Target, a DUF3221 domain-containing protein from Longimicrobium sp.: MNRMWILLAAALAAGCGMPSAATLPDEAPSIEGTIQQSSAILAGRRILVEATTPVAGREPAAYITVLPGADVLAGSGETVVRASADELVAGARVRVWFTGPVAESLPVQATAGPVLILR

Starting nanobody: EVQLLESGGGLVQAGDSLRLSCAASGRTSSLKVMGWFRQAPGKEREFVAAIYLNTGRTYYADSVKGRFTISRDNAKNTVYLQMNSLKPEDTAIYYCAAIARFTPGSRGDLEAWNYWGQGTQVTVSS

Modelled complex:
Amino acid sequence: MNRMWILLAAALAAGCGMPSAATLPDEAPSIEGTIQQSSAILAGRRILVEATTPVAGREPAAYITVLPGADVLAGSGETVVRASADELVAGARVRVWFTGPVAESLPVQATAGPVLILR
Amino acid sequence: EVQLLESGGGLVQAGDSLRLSCAASGRTSSLKVMGWFRQAPGKEREFVAAIYLNTGRTYYADSVKGRFTISRDNAKNTVYLQMNSLKPEDTAIYYCAAIARFTPGSRGDLEAWNYWGQGTQVTVSS
């Protein structure tokens, strides 16, 4: 096999997003809690997350839209792997970083950047 | 079910302060948010303030920010609305409201609030 196979293997390792998919934002998540509701919608998936340990000054609950292109990751330690949005079900524990504007509803409505499923 | 009972309304002069109370009774452990709305004669009922009961996170309508403070006493299942620097425009029936079940919607959507009190009158004369 020629050098294209070596490049494809290296590109698959890099293209799997192991360096970038294994890294989460440095800042604290916008919300950490348990999914209470999860629904498929035309734009992807909408989840209601309620904080596991409420923290003063942070949002205690949020309706979050998870678009099809969102980075859904899973982990139980220092490293994470890609996961499916199909795992975003009621009872799942997650960390979510919001992206874009946050609507001032009760609870707030936001769009997910990365989502980490805590396994 | 949950019952909400407001108290503390009355007649005051512009610039005065007044403190409203709302006591919740019944299955209060289900409550997540309590808040206040008001309705002036001939106007729609409008959002005033809300508080998450578990964290104390608060929200205010722009018209009352800096003058009104919502607070809670979870041991008594009671929320308060401290109203300072009252204006004639604050004259209204004030309603306590509560959320036990979240739905998507703006905080001013009356349908998002599961329980309502009967209201207490606040009248601010000039």

The site combines target strand residues (Gln37, Arg46, Leu48, Glu50, Ala61, Tyr63, Gln109) with two loops, Pro54 to Pro60 and Glu104 to Val108. Numbering is sequential along each chain, with no antibody scheme, and all substitutions are in the binder. Every structure and binding outcome here comes from computational prediction rather than measurement. Each variant is built on and compared with the incumbent, the best design so far.

The first variant has phenylalanine in place of Val33, a CDR1 residue touching target Leu106. It is predicted to bind much worse. The ring still reaches that leucine, but binder Tyr52 loses it and binder Thr55 leaves target Pro60, suggesting that the bulk displaces CDR2.

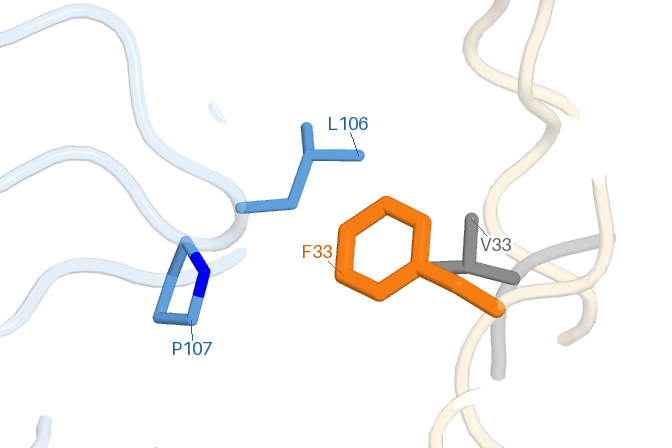
Phenylalanine in place of Val33 near target Leu106 and Pro107, with the old side chain gray, the new one orange and target residues blue. Dashes in these pictures mark polar contacts in a single prediction; the text follows the consensus of the predictions, so the two can differ.

Next comes phenylalanine in place of Tyr52, which lies in CDR2 against target Pro60 and Leu106. This is expected to reduce affinity. The ring keeps both partners and adds target Ala61, but binder Arg107 loses its salt bridge to target Glu104. Removing the hydroxyl may subtly shift how the loops sit.

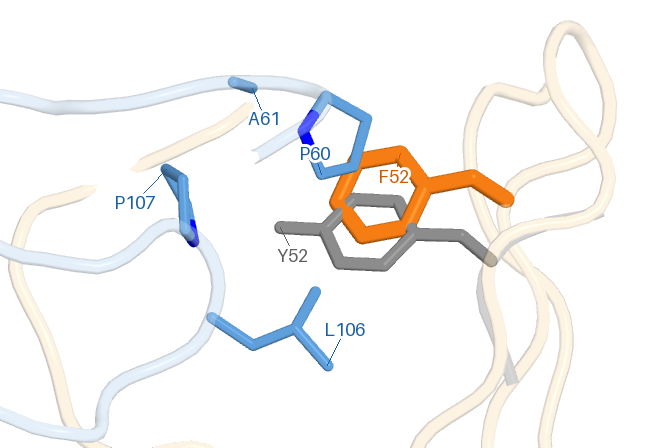
Phenylalanine in place of Tyr52, with target Pro60, Ala61, Leu106 and Pro107.

Also in CDR2, serine in place of Thr55 removes a methyl group from a residue touching target Pro54 and Pro60. The variant is predicted to bind better and becomes the incumbent. Serine retains only Pro60 here, but binder Arg57 settles against target Glu59, while binder Phe102 gains contact with target Glu50 and a backbone hydrogen bond to target Gln37. The smaller residue may let the whole binder seat more closely.

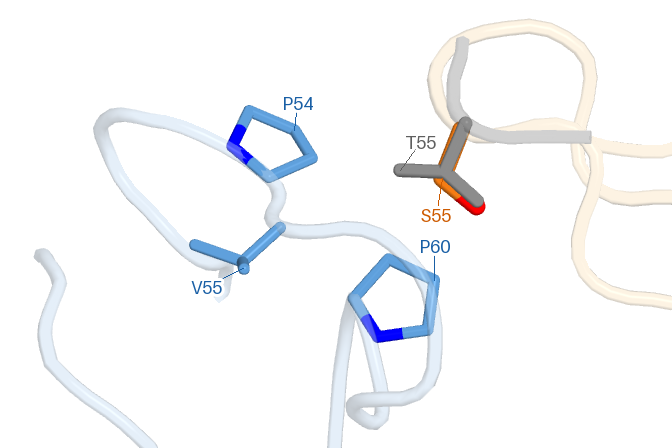
Serine in place of Thr55, with target Pro54, Val55 and Pro60.

Phe102 in CDR3 now rests among target Leu48, Glu50, Ala61, Tyr63 and Pro107, its backbone hydrogen-bonded to target Gln37 and Tyr63. Leucine in place of Phe102 is expected to reduce affinity sharply. Leucine keeps Leu48, Glu50 and Pro107 but loses the rest, including the hydrogen bonds. Hydrophobicity alone seems insufficient without the ring's breadth.

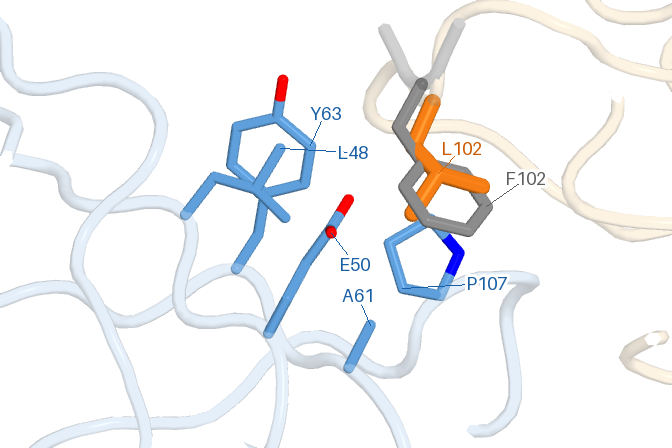
Leucine in place of Phe102, with target Leu48, Glu50, Ala61, Tyr63 and Pro107.

Serine in place of Phe102 puts a small polar group in that same spot. It too is predicted to bind far worse. Only contact with target Pro107 and the backbone bond to target Tyr63 survive, probably leaving the hydrophobic patch largely uncovered.

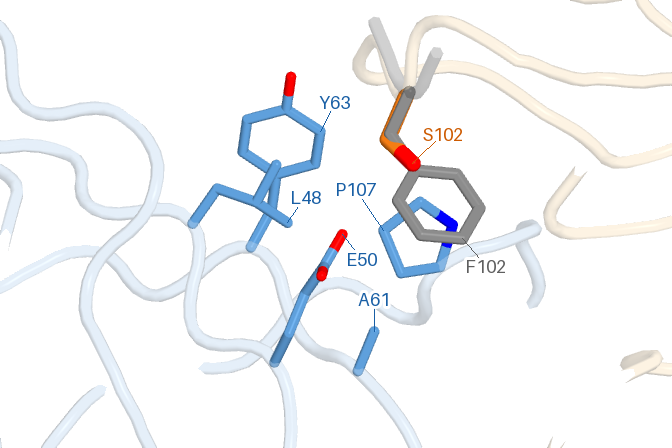
Serine in place of Phe102, with target Leu48, Glu50, Ala61, Tyr63 and Pro107.

The next variant combines glutamine in place of Lys32, glycine in place of Asn54 and isoleucine in place of Phe102. Besides the ring's contacts, this involves the lysine's salt bridge to target Glu50 and the asparagine's contact with target Pro54. A large reduction in affinity is expected. No reliable bound arrangement emerges. Losing the ring fits the earlier results, but the substitutions cannot be separated.

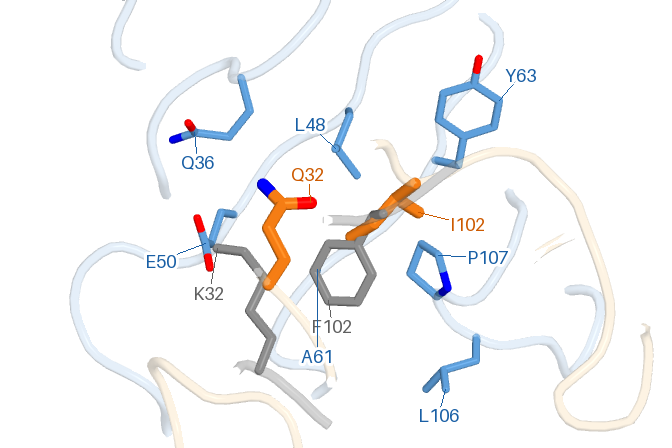
Isoleucine in place of Phe102 and glutamine in place of Lys32, near target Leu48, Glu50, Ala61, Tyr63 and Pro107.

Further along CDR3, tyrosine in place of Pro104 enlarges a residue touching target Arg46 and Tyr63. This is expected to enhance affinity, and it is carried forward. Tyrosine keeps both neighbours and also lies against target Gln109 and hydrogen-bonds to it, as does the backbone of binder Gly105. A long, partly polar side chain likely suits this polar and aromatic surface.

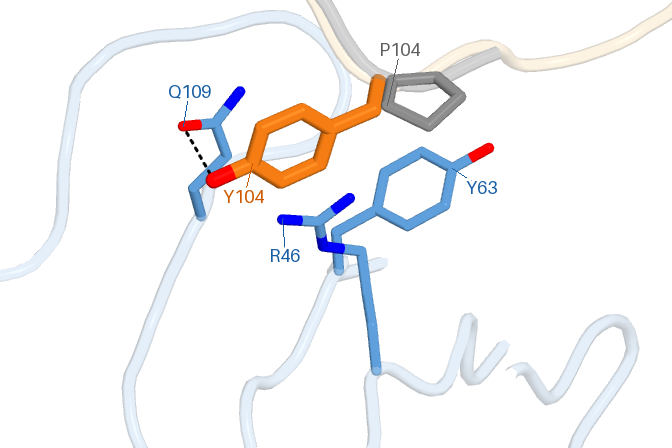
Tyrosine in place of Pro104, with target Arg46, Tyr63 and Gln109.

Serine in place of Asn54 shortens a CDR2 residue that only grazes target Pro54. Predicted affinity is essentially unchanged, so the incumbent stays. Serine makes fuller contact with the proline, apparently too little to matter alone.

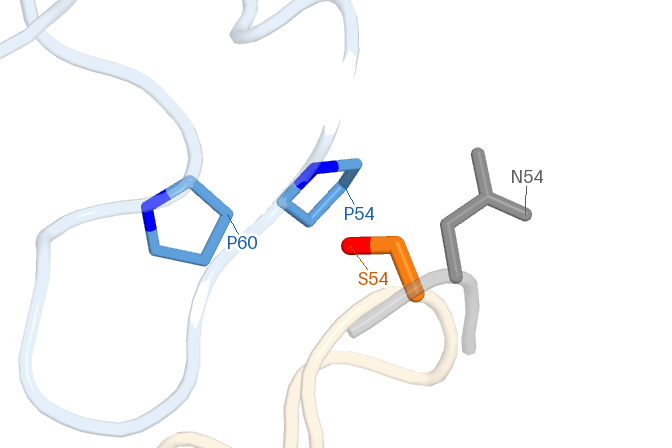
Serine in place of Asn54, with target Pro54 and Pro60.

Glutamine in place of Tyr52 removes the ring lying against target Pro60 and Leu106. The variant is predicted to bind much worse, and its placement on the target is uncertain. A flexible amide probably covers those nonpolar residues poorly. Given the phenylalanine result, both ring and hydroxyl appear useful.

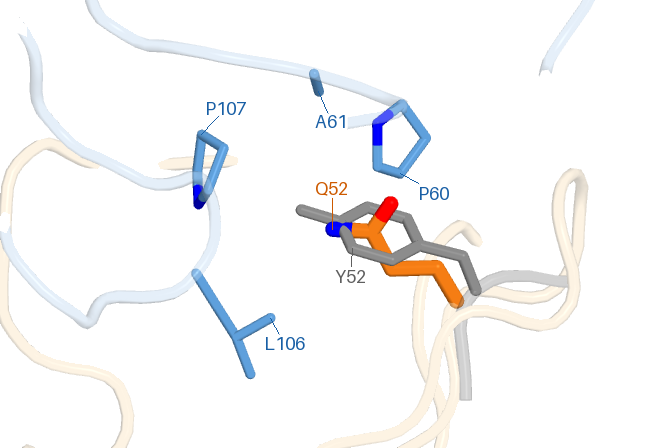
Glutamine in place of Tyr52, with target Pro60, Ala61, Leu106 and Pro107.

Asparagine in place of Gly105 adds a side chain where the CDR3 backbone hydrogen-bonds to target Gln109. This is expected to reduce affinity greatly. Without a dependable model of the complex, contacts cannot explain it, though the loop may need glycine's small size or unusual backbone angles.

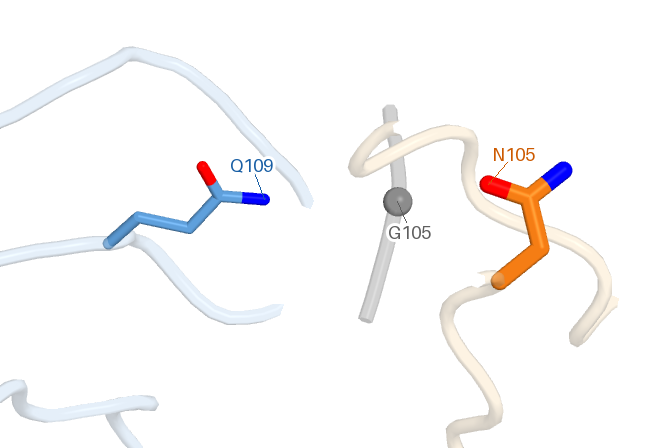
Asparagine in place of Gly105 near target Gln109, with the variant laid onto the earlier design's pose.

Another variant carries valine in place of Ser55, proline in place of Tyr104 and proline in place of Ser106. In the incumbent, Ser55 touches target Pro54 and Pro60, Tyr104 engages target Arg46, Tyr63 and Gln109, and Ser106 brushes target Ser105 and Leu106. The combination is predicted to bind worse. Valine keeps its partners and the proline at 106 skims Ser105, but the proline at 104 holds only Tyr63. Backbone bonds from binder Thr103 and Gly105 also disappear. Undoing the tyrosine plausibly contributes, although nothing is isolated here.

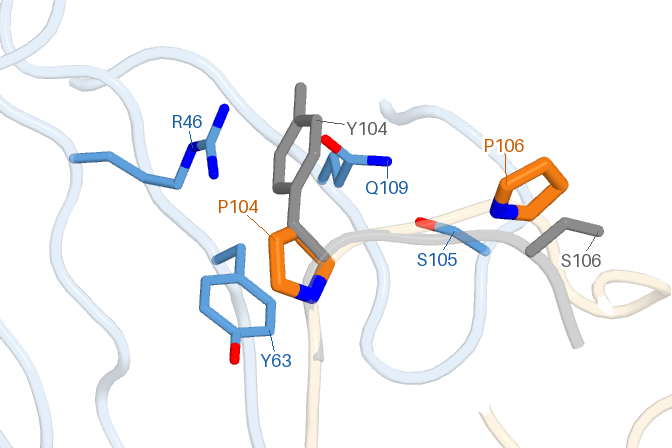
Proline in place of both Tyr104 and Ser106, with target Arg46, Tyr63, Ser105 and Gln109.

Then come histidine in place of Tyr59, glutamine in place of Tyr104 and phenylalanine in place of Arg107. Tyr59 hydrogen-bonds to target Glu59, Arg107 pairs with target Glu104, both touch target Leu106, and Tyr104 has the partners just described. The variant is predicted to bind far worse. Histidine merely grazes Glu104, glutamine hydrogen-bonds to target Arg46 and Gln109, and phenylalanine keeps Leu106 without the salt bridge. Backbone bonds from binder Phe102, Thr103 and Gly105 to the target strands are lost, so CDR3 may have shifted despite some new contacts.

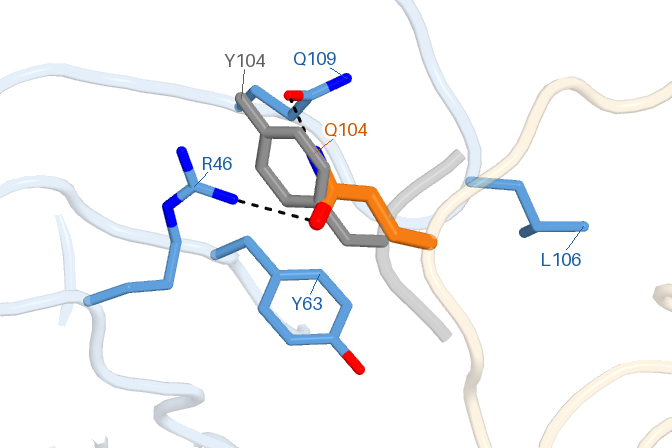
Glutamine in place of Tyr104, with target Arg46, Tyr63, Leu106 and Gln109.

The following variant has serine in place of Asn54, serine in place of Tyr59 and glycine in place of Ala112. The asparagine grazes target Pro54, the tyrosine engages target Glu59 and Leu106, and the CDR3 alanine has no consistent partner. Together they are expected to enhance affinity, making this the incumbent. Binder Ser54 contacts Pro54, Ser59 scarcely reaches Leu106, Gly112 stays clear of the target, and Ser55 loses target Pro60. These contacts do not explain the gain. Since Ser54 alone was neutral, the other substitutions or the combination probably account for it.

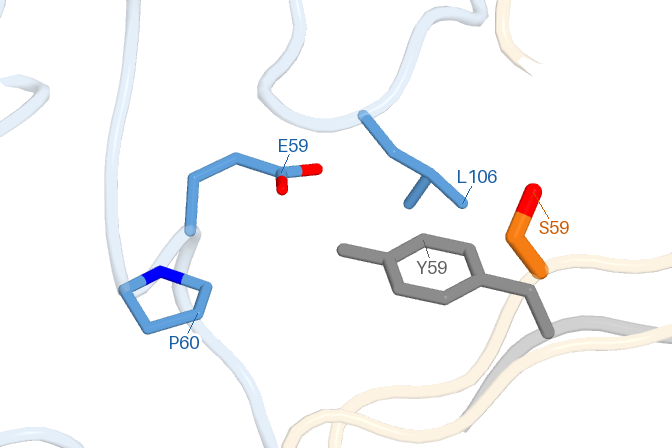
Serine in place of Tyr59, with target Glu59, Pro60 and Leu106.

Leucine in place of Trp113 shrinks a CDR3 residue resting against target Leu106. A steep reduction in affinity is expected, and no trustworthy complex is obtained. The indole may both cover the leucine and support the shape of CDR3.

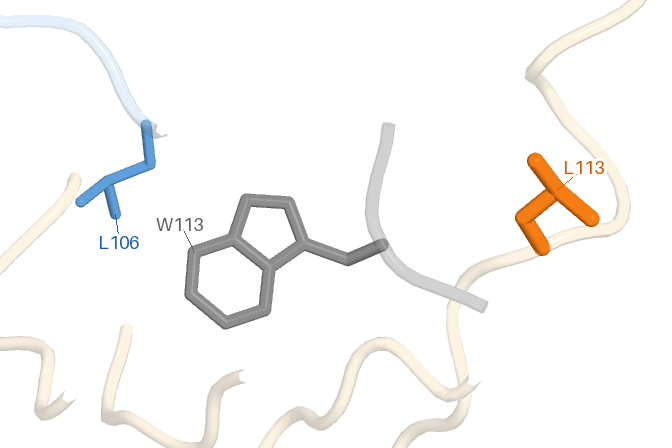
Leucine in place of Trp113 near target Leu106, with the variant laid onto the earlier design's pose.

Arginine in place of Ser59 lengthens a residue in only faint contact with target Leu106. It is predicted to bind about equally well, and serine stays. Arginine contacts the leucine and forms a salt bridge with target Glu59, but the cost of ordering and desolvating it may cancel the benefit.

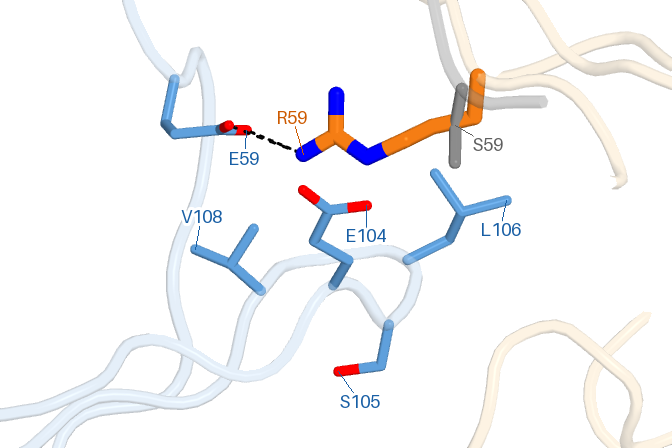
Arginine in place of Ser59, with target Glu59, Glu104, Ser105, Leu106 and Val108.

Aspartate in place of Ser59, methionine in place of Phe102 and glutamate in place of Gly105 come together, altering the light touch on target Leu106, the ring on the strands and the backbone bond to target Gln109. The variant is predicted to bind much worse. Methionine keeps target Gln37, Ala61 and Pro107 but loses Leu48, Glu50 and Tyr63. Glutamate forfeits the Gln109 bond, and aspartate only skims target Ser105. Any of these could contribute, as could added negative charge near the target's glutamates.

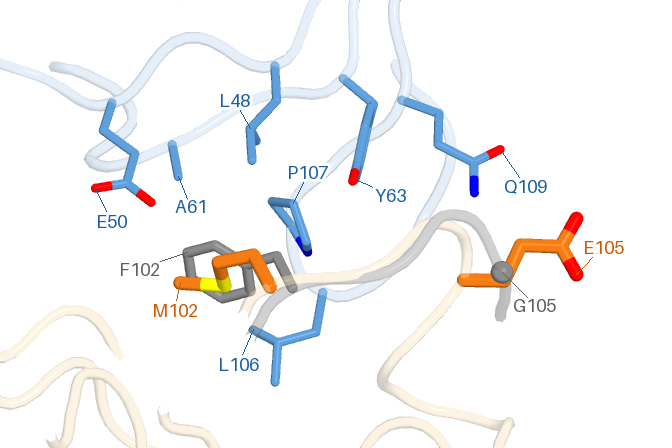
Methionine in place of Phe102 and glutamate in place of Gly105, near target Leu48, Glu50, Tyr63, Pro107 and Gln109.

The best design overall carries Ser54, Ser55, Ser59, Tyr104 and Gly112. It has a confidently modelled interface and is predicted to bind far better than the starting nanobody.

Final sequence: EVQLLESGGGLVQAGDSLRLSCAASGRTSSLKVMGWFRQAPGKEREFVAAIYLSSGRTSYADSVKGRFTISRDNAKNTVYLQMNSLKPEDTAIYYCAAIARFTYGSRGDLEGWNYWGQGTQVTVSS

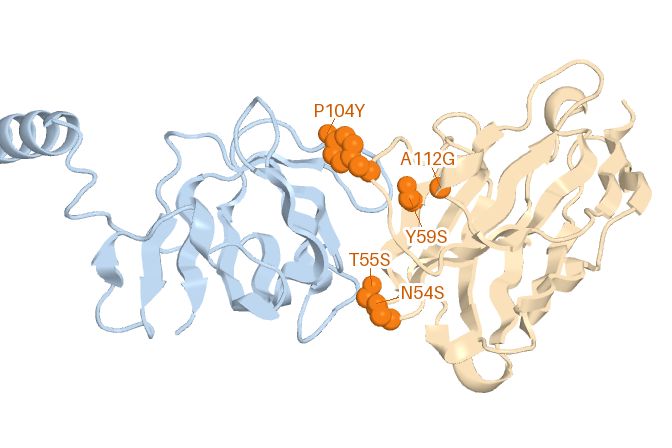
The final complex, with the target pale blue, the binder pale orange and side chains that differ from the start as orange spheres.

For this target, the predictions favor aromatic side chains anchoring CDR3: binder Phe102 over target Leu48, Ala61 and Pro107, and binder Tyr104 against target Arg46, Tyr63 and Gln109. With binder Gly105, these also supply backbone hydrogen bonds to the strands. Target Leu106 is enclosed by binder Tyr52, Arg107, Trp113 and framework Phe47, with the tyrosine and tryptophan preferred over every replacement tried.

Positive binder residues meet the target's glutamates: Lys32 with Glu50, Arg57 with Glu59, and Arg107 and framework Lys65 with Glu104, although none was tested alone and binder Asp62 sits close to that last like charge. Small serines suit binder positions 54 and 55, and position 59 accepts serine or arginine. The predictions argue against a bulky ring at binder position 33, a side chain at 105, and giving up the aromatics at 52, 102, 104 or 113.